Antibody side chains at the surface of protein cef

This site on protein cef poses a problem of mixed chemistry: a lysine- and arginine-rich loop lies beside strands bearing aromatic rings and glutamates. A binder must accommodate both kinds of charge along with nonpolar surface.

Target: MKRKIVQNCTNDEFEDVLFDPNLVVVQKEHTSKFTHLTSVYVYEKVGDKQPIYGVFREITEDGTTYWKEIY

Starting antibody Fv: VH: QVQLQQSGPRLVRPSQTLSLTCAISGDSDSSYRSEWSWIRQSPSRGLEWLGRTDSRRPWLDDYAVSVKSRITVNPDTSRNQFTLQLNSVTPEDTALYYCARVVVNYGSHKVYIDYWGQGTLVTVSS VL: QSALTQPASVSGSPGQSITISCTGTSSDVGDYNFVSWYQQHPDKAPKVLLYEFNKRLSGVSSRFSGSKSGNTASLTISGLQAEDQADYHCSSLTIYGDVVFGGGTKLTVL

All structures and all shifts in binding are computed, and none has been checked by experiment. H: and L: mark the antibody's heavy and light chains, each numbered sequentially; unprefixed residues belong to the target. Each round modifies the parent, the best design so far, which is replaced only after a predicted gain.

1. Q: H:Arg57 forms a salt bridge with Glu69, rests on Tyr41 and sits near the like-charged Arg3. What does H:p.Arg57Val do? A: Predicted affinity falls. No reliable pose emerges, but losing the bridge probably outweighs any relief from repulsion.

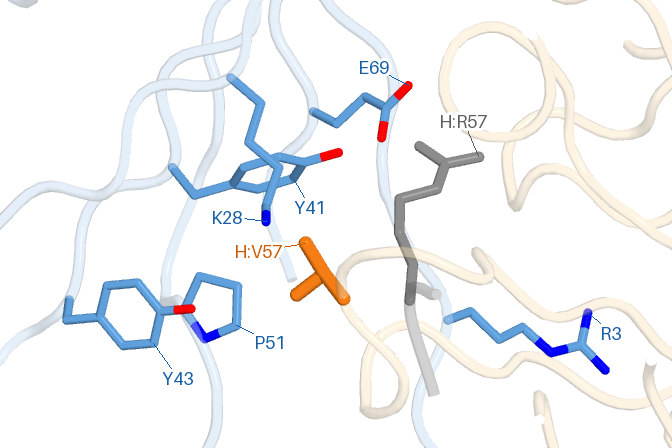
H:p.Arg57Val is shown with the old side chain gray, the new one orange, and target residues including Arg3, Tyr41 and Glu69 blue. The close-ups each come from a single predicted structure, whose polar contacts are dashed; the text goes by what most predictions agree on, which may be fewer bonds.

2. Q: H:Trp59 lies against Tyr41, Gln50, Pro51 and Tyr71, while L:Asp98 pairs with Lys2. How does H:p.Trp59Tyr/L:p.Asp98Tyr fare? A: It brings a large predicted loss, with uncertain geometry. The smaller ring, the missing charge or both may be responsible.

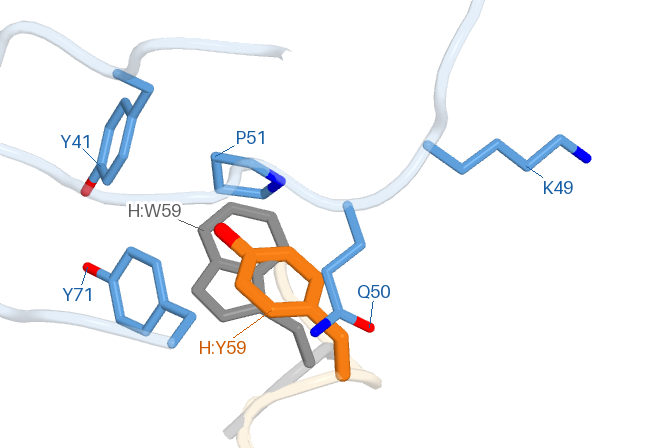
H:p.Trp59Tyr is overlaid on the parent's pose near Tyr41, Pro51 and Tyr71.

3. Q: H:Tyr32 contacts His30 and Leu37, and H:Gly107 grazes Thr65, Tyr66 and Trp67. What follows from H:p.Tyr32Phe/H:p.Gly107Arg? A: The variant is far less likely to bind, by the model, and cannot be placed confidently. Arginine may crowd the space around glycine, though that swap is not isolated.

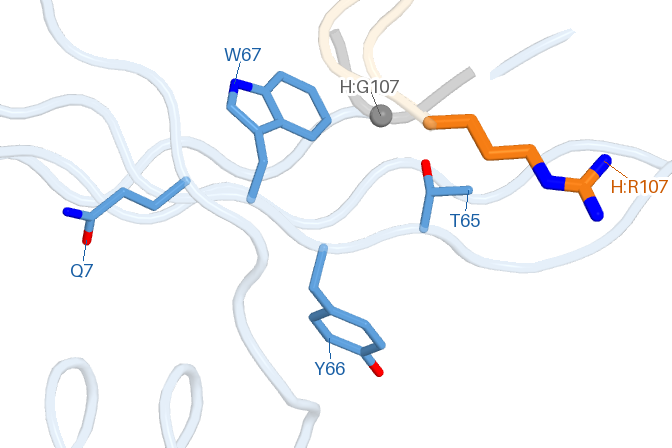
H:p.Gly107Arg appears beside Thr65, Tyr66 and Trp67.

4. Q: In CDR-H3, H:Ser108 brushes Glu58 and Thr65, and H:His109 just reaches Gln7. What about H:p.Ser108Lys/H:p.His109Tyr? A: The pair is computed to be unfavorable. Without a dependable pose, excess bulk at the interface's edge is only a guess.

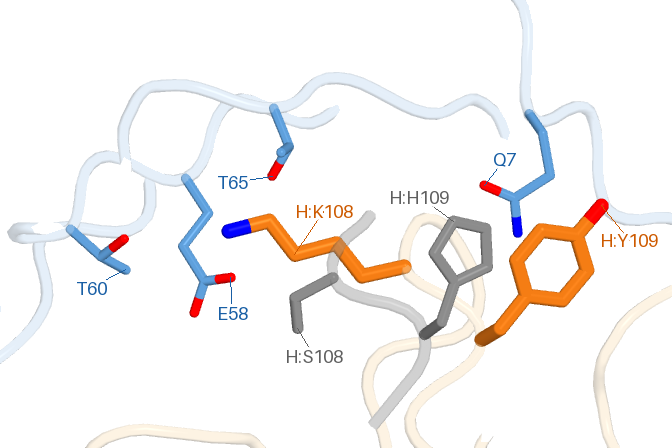
H:p.Ser108Lys/H:p.His109Tyr is overlaid on the parent's pose near Gln7, Glu58 and Thr65.

5. Q: H:Gly107 skims Thr65 through Trp67. What does H:p.Gly107Thr do alone? A: Predicted affinity decreases, and the contacts are unresolved. Taken with round 3, this suggests the loop needs glycine's small size or backbone freedom.

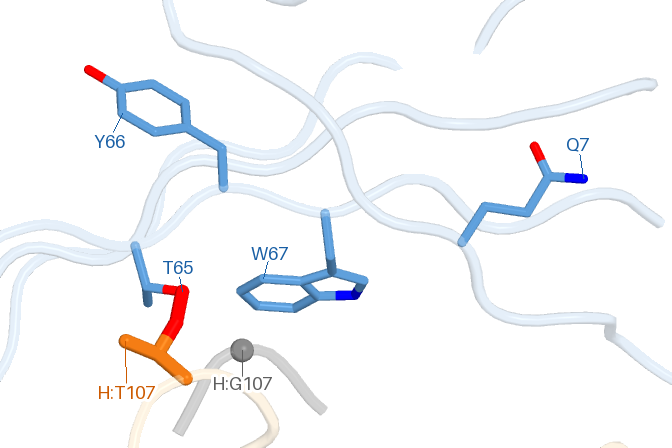
H:p.Gly107Thr is drawn with Thr65, Tyr66 and Trp67.

6. Q: H:Asn105 hydrogen-bonds to Glu58. H:Tyr106 nestles against Arg3, Ile5 and Trp67, with a hydrogen bond to Arg3 and a backbone one to Gln7. How does H:p.Asn105Lys/H:p.Tyr106Phe compare? A: Predicted affinity falls sharply, leaving no trustworthy pose. Removing the amide and the hydroxyl may cost hydrogen bonds at either position.

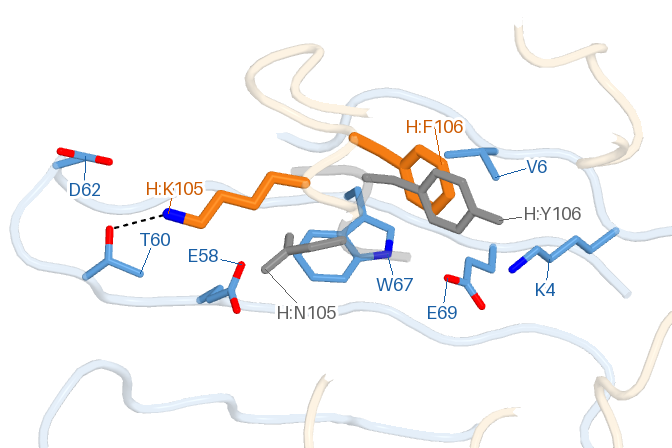
H:p.Asn105Lys/H:p.Tyr106Phe appears with Val6, Glu58, Trp67 and Glu69.

7. Q: H:Asn105 bonds to Glu58, and L:Tyr96 lies along Lys2 and Lys4. What comes of H:p.Asn105Val/L:p.Tyr96Glu? A: The result is a large predicted loss with no settled placement. Valine's side chain cannot hydrogen-bond, and glutamate, despite its complementary charge, may cover the lysine stems less well than a ring.

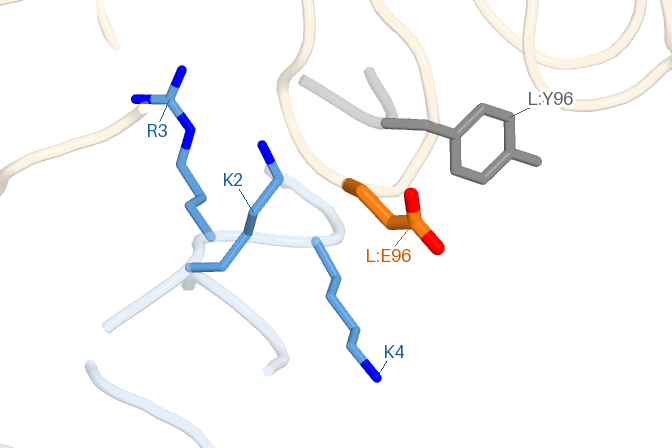
L:p.Tyr96Glu is shown beside Lys2, Arg3 and Lys4.

8. Q: H:Tyr106 sits among Arg3, Ile5 and Trp67. What is the effect of H:p.Tyr106Lys? A: Binding becomes far less likely, by the model. The new contacts are uncertain, but a positive charge plausibly suits neither Arg3 nor its nonpolar neighbors.

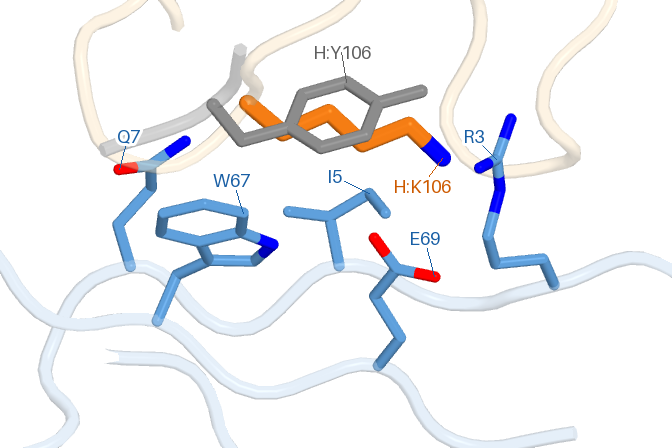
H:p.Tyr106Lys is overlaid on the parent's pose near Arg3, Ile5 and Trp67.

9. Q: H:Tyr106 hydrogen-bonds to Arg3, and L:Tyr96 touches Lys2 and Lys4. What happens when H:p.Tyr106Phe/L:p.Tyr96Phe removes both hydroxyls? A: Predicted affinity decreases steeply, and no clear pose results. At least one hydroxyl seems to matter in this parent, but the pair cannot show which.

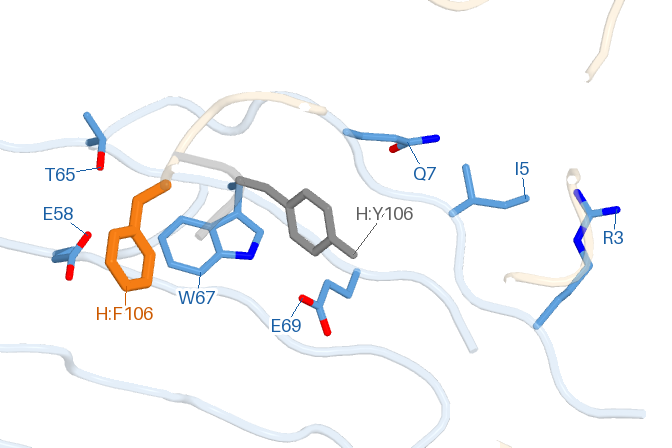
H:p.Tyr106Phe is drawn with Arg3, Ile5, Gln7 and Trp67.

10. Q: H:Glu35 makes a salt bridge with Arg3, and H:Leu60 leans on Arg3 and Tyr71. How does H:p.Glu35Trp/H:p.Leu60Met fare? A: It is computed to be strongly unfavorable. The arrangement is unresolved; tryptophan's bulk, the lost charge or methionine's flexibility could each contribute.

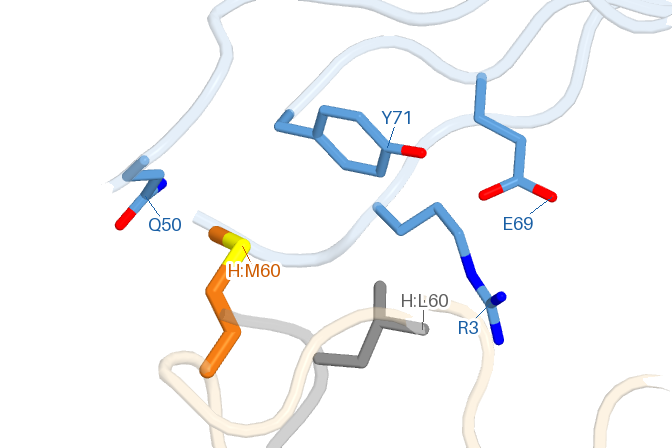
H:p.Leu60Met is overlaid on the parent's pose near Arg3 and Tyr71.

11. Q: H:Tyr32 touches His30 and Leu37, while L:Asp31 in CDR-L1 has no stable target partner. What does H:p.Tyr32Phe/L:p.Asp31Glu do? A: Predicted affinity rises greatly, and both swaps enter the parent. L:Glu31 forms a salt bridge with Lys4, while H:Phe32 makes no steady contact in this model. L:Tyr32 hydrogen-bonds to the Val6 backbone, and both it and H:Tyr106 now rest against Val6. Arg3 loses its bridge to H:Glu35 but also its proximity to the like-charged H:Arg52 and H:Arg57. Glutamate's extra methylene plausibly supplies the reach to Lys4, though neither swap is tested alone.

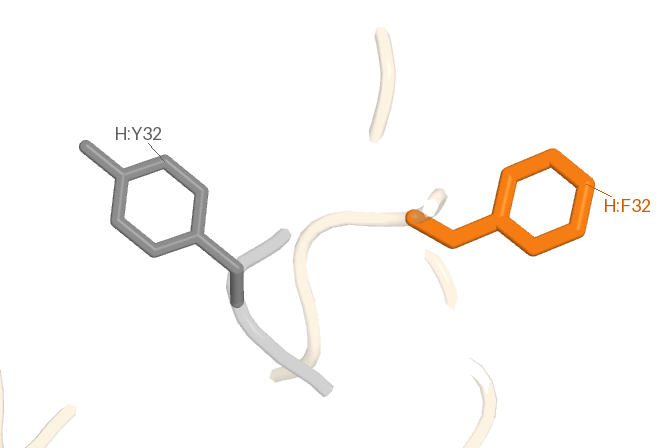
H:p.Tyr32Phe is shown with the old binder laid onto the new pose and no target residue close enough to draw.

12. Q: H:Asp29 in CDR-H1 has no lasting target contact. What follows from H:p.Asp29Ile? A: It gives a predicted gain and is carried forward. Isoleucine finds no steady partner either, and H:Tyr106 loses its packing against Trp67. The contacts do not explain the result.

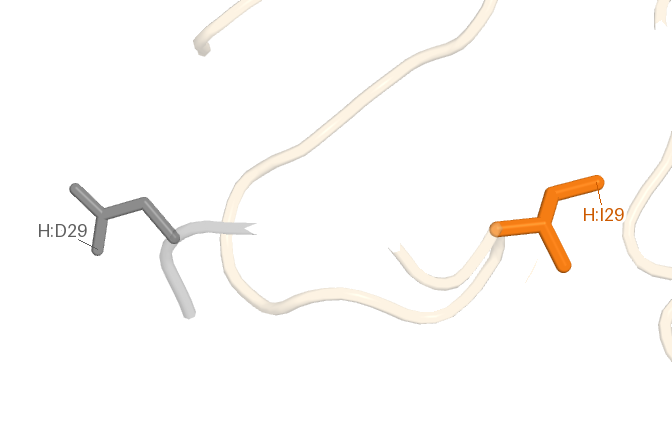
H:p.Asp29Ile appears with the old binder laid onto the new pose and no target residue nearby.

13. Q: L:Val29 also lacks a steady target contact. What about L:p.Val29Ile? A: Predicted affinity is essentially unchanged, so the parent stays. Isoleucine remains off the interface, where one more carbon probably matters little.

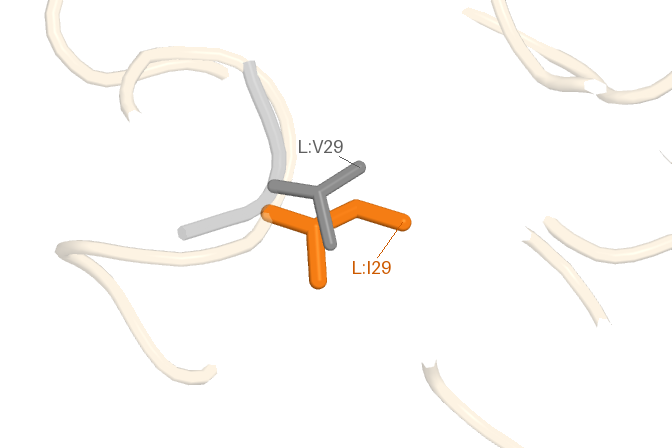
L:p.Val29Ile is shown with no target residue in drawing range.

14. Q: In the current parent, H:Arg33 forms a salt bridge with Glu58 and H:Leu60 touches Tyr71. How does H:p.Arg33Lys/H:p.Leu60Phe compare? A: Predicted affinity falls steeply. H:Lys33 only grazes Leu37, Glu58 and Trp67, while H:Phe60 stays on Tyr71. H:Arg57 loses hydrogen bonds to Tyr41 and Tyr71, and H:Tyr106 trades Ile5 for Trp67. Lysine may lack arginine's reach, or the new ring may disturb the neighboring bonds.

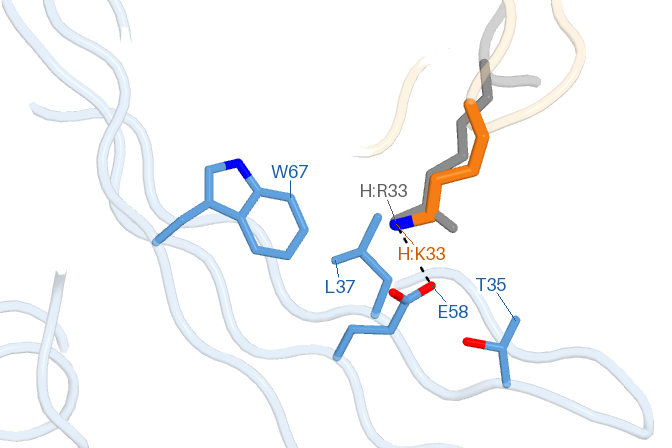
H:p.Arg33Lys is drawn with Leu37, Glu58 and Trp67.

15. Q: H:Tyr106 now lies against Ile5, Val6 and Glu69. What does H:p.Tyr106Asp do? A: The variant is much less likely to bind, by the model. The pose shifts, and H:Asp106 pairs with Lys4 but approaches the like-charged Glu69. L:Glu31 loses its bridge to Lys4, while H:Arg57 nears that lysine and loses its hydrogen bonds to the tyrosines. The new salt bridge apparently costs more than it supplies.

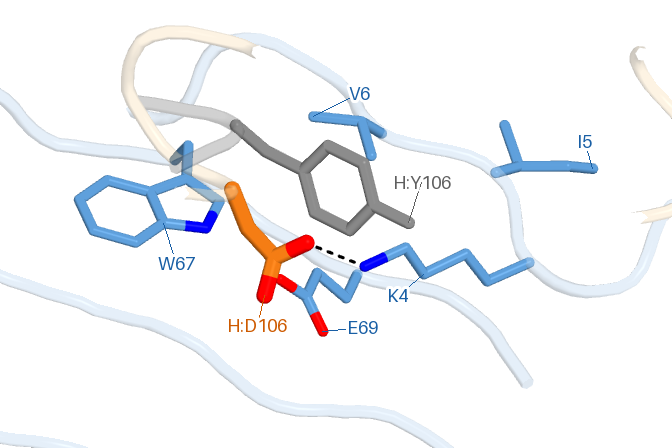
H:p.Tyr106Asp appears among Lys4, Ile5, Val6 and Glu69.

16. Q: H:Arg57 bonds to Tyr41, Tyr71 and Glu69, and H:Tyr106 contacts Ile5, Val6 and Glu69. What comes of H:p.Arg57Phe/H:p.Tyr106Leu? A: A large predicted loss follows. H:Phe57 scarcely reaches Lys28 and Tyr41, and H:Leu60 leaves Tyr71. H:Leu106 meets Ile5, Trp67 and Glu69, with a backbone hydrogen bond to Gln7. H:His109 also bonds to Gln7, and L:Tyr32 shifts its packing from Val6 to Ile5. Given round 1, losing arginine's polar network is the likelier cause.

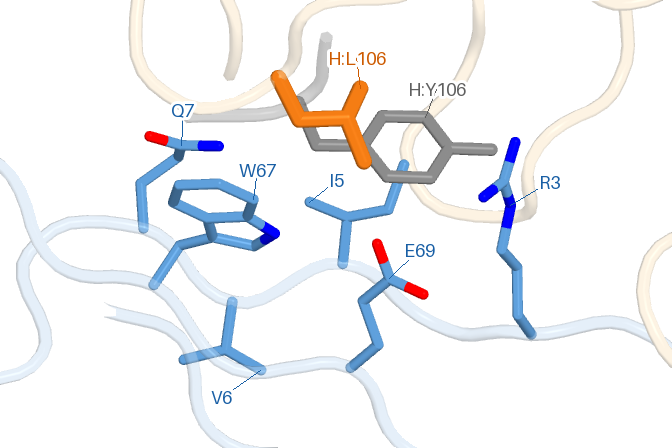
H:p.Tyr106Leu is shown with Ile5, Gln7, Trp67 and Glu69.

17. Q: H:Tyr106 touches Ile5, Val6 and Glu69, while H:Val111, also in CDR-H3, has no stable target contact. How does H:p.Tyr106Leu/H:p.Val111Phe fare? A: Predicted affinity increases, and both swaps join the parent. H:Leu106 rests on Val6 and Glu69, and H:Phe111 has no steady target partner. Leucine may fit this patch well, or phenylalanine may brace the loop; their shares cannot be separated.

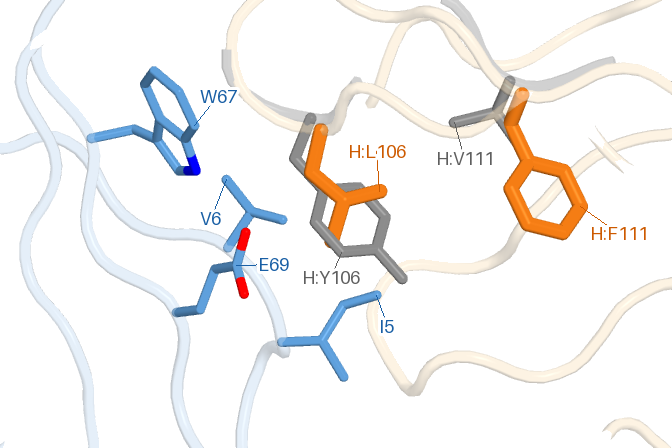
H:p.Tyr106Leu/H:p.Val111Phe is drawn with Ile5, Val6, Trp67 and Glu69.

18. Q: In this parent, H:Phe32 lies against His30 and Leu37. What is the effect of H:p.Phe32Arg? A: It is computed to be highly unfavorable, and the parent stays. No convincing pose forms, but a flexible cation probably covers this patch less well than an aromatic ring.

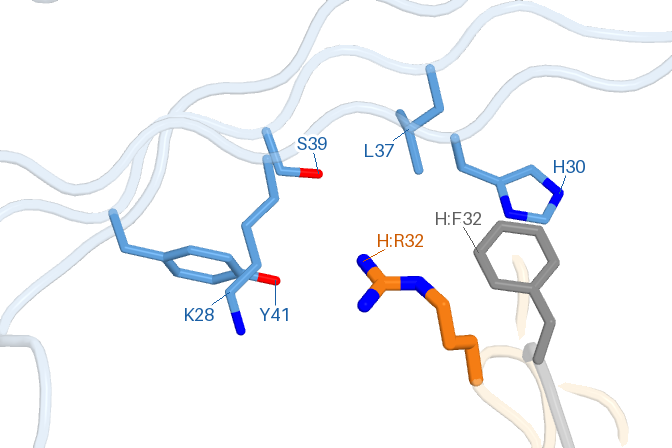
H:p.Phe32Arg is overlaid on the parent's pose near Lys28, His30 and Leu37.

The best design overall comes from round 17 and carries H:p.Asp29Ile/H:p.Tyr32Phe/H:p.Tyr106Leu/H:p.Val111Phe/L:p.Asp31Glu. By the model, it is far more likely to bind than the start, and its interface is confidently predicted.

Its sequence: VH: QVQLQQSGPRLVRPSQTLSLTCAISGDSISSFRSEWSWIRQSPSRGLEWLGRTDSRRPWLDDYAVSVKSRITVNPDTSRNQFTLQLNSVTPEDTALYYCARVVVNLGSHKFYIDYWGQGTLVTVSS VL: QSALTQPASVSGSPGQSITISCTGTSSDVGEYNFVSWYQQHPDKAPKVLLYEFNKRLSGVSSRFSGSKSGNTASLTISGLQAEDQADYHCSSLTIYGDVVFGGGTKLTVL

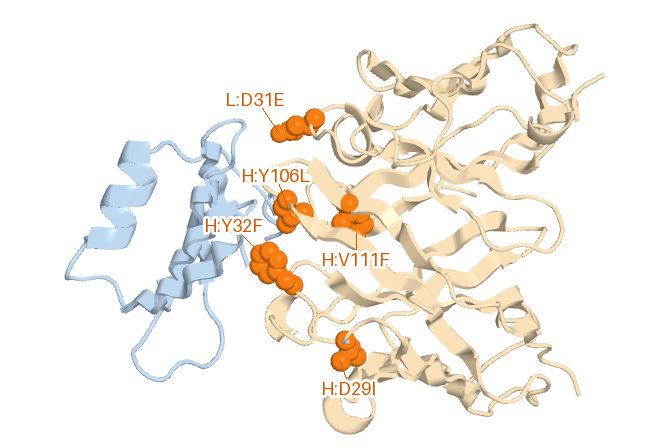
The whole final complex shows the target in pale blue, the binder in pale orange and the side chains that differ from the start as orange spheres.

Along the target's basic loop, the predictions favor acids that reach the lysines: L:Glu31 for Lys4 and L:Asp98 for Lys2. Aromatic and aliphatic residues (L:Tyr32, L:Leu93, L:Ile95 and L:Tyr96) cover Lys2 through Val6, with hydrogen bonds to the backbone of Ile5 and Val6.

Across the strands, they favor H:Arg57 for Glu69, Tyr41 and Tyr71, and H:Arg33 with the amide of H:Asn105 for Glu58. Packing comes from the broad ring of H:Trp59, from H:Leu60 on Tyr71, from H:Phe32 on His30 and Leu37, and from an uncharged side chain at H:106. Hydrophobic H:Ile29 and H:Phe111 accompany predicted gains without steady target contact. Several of these preferences rest on paired swaps.

The predictions most directly disfavor charge at H:106, arginine at H:32, a larger residue in place of H:Gly107, and giving up H:Arg57.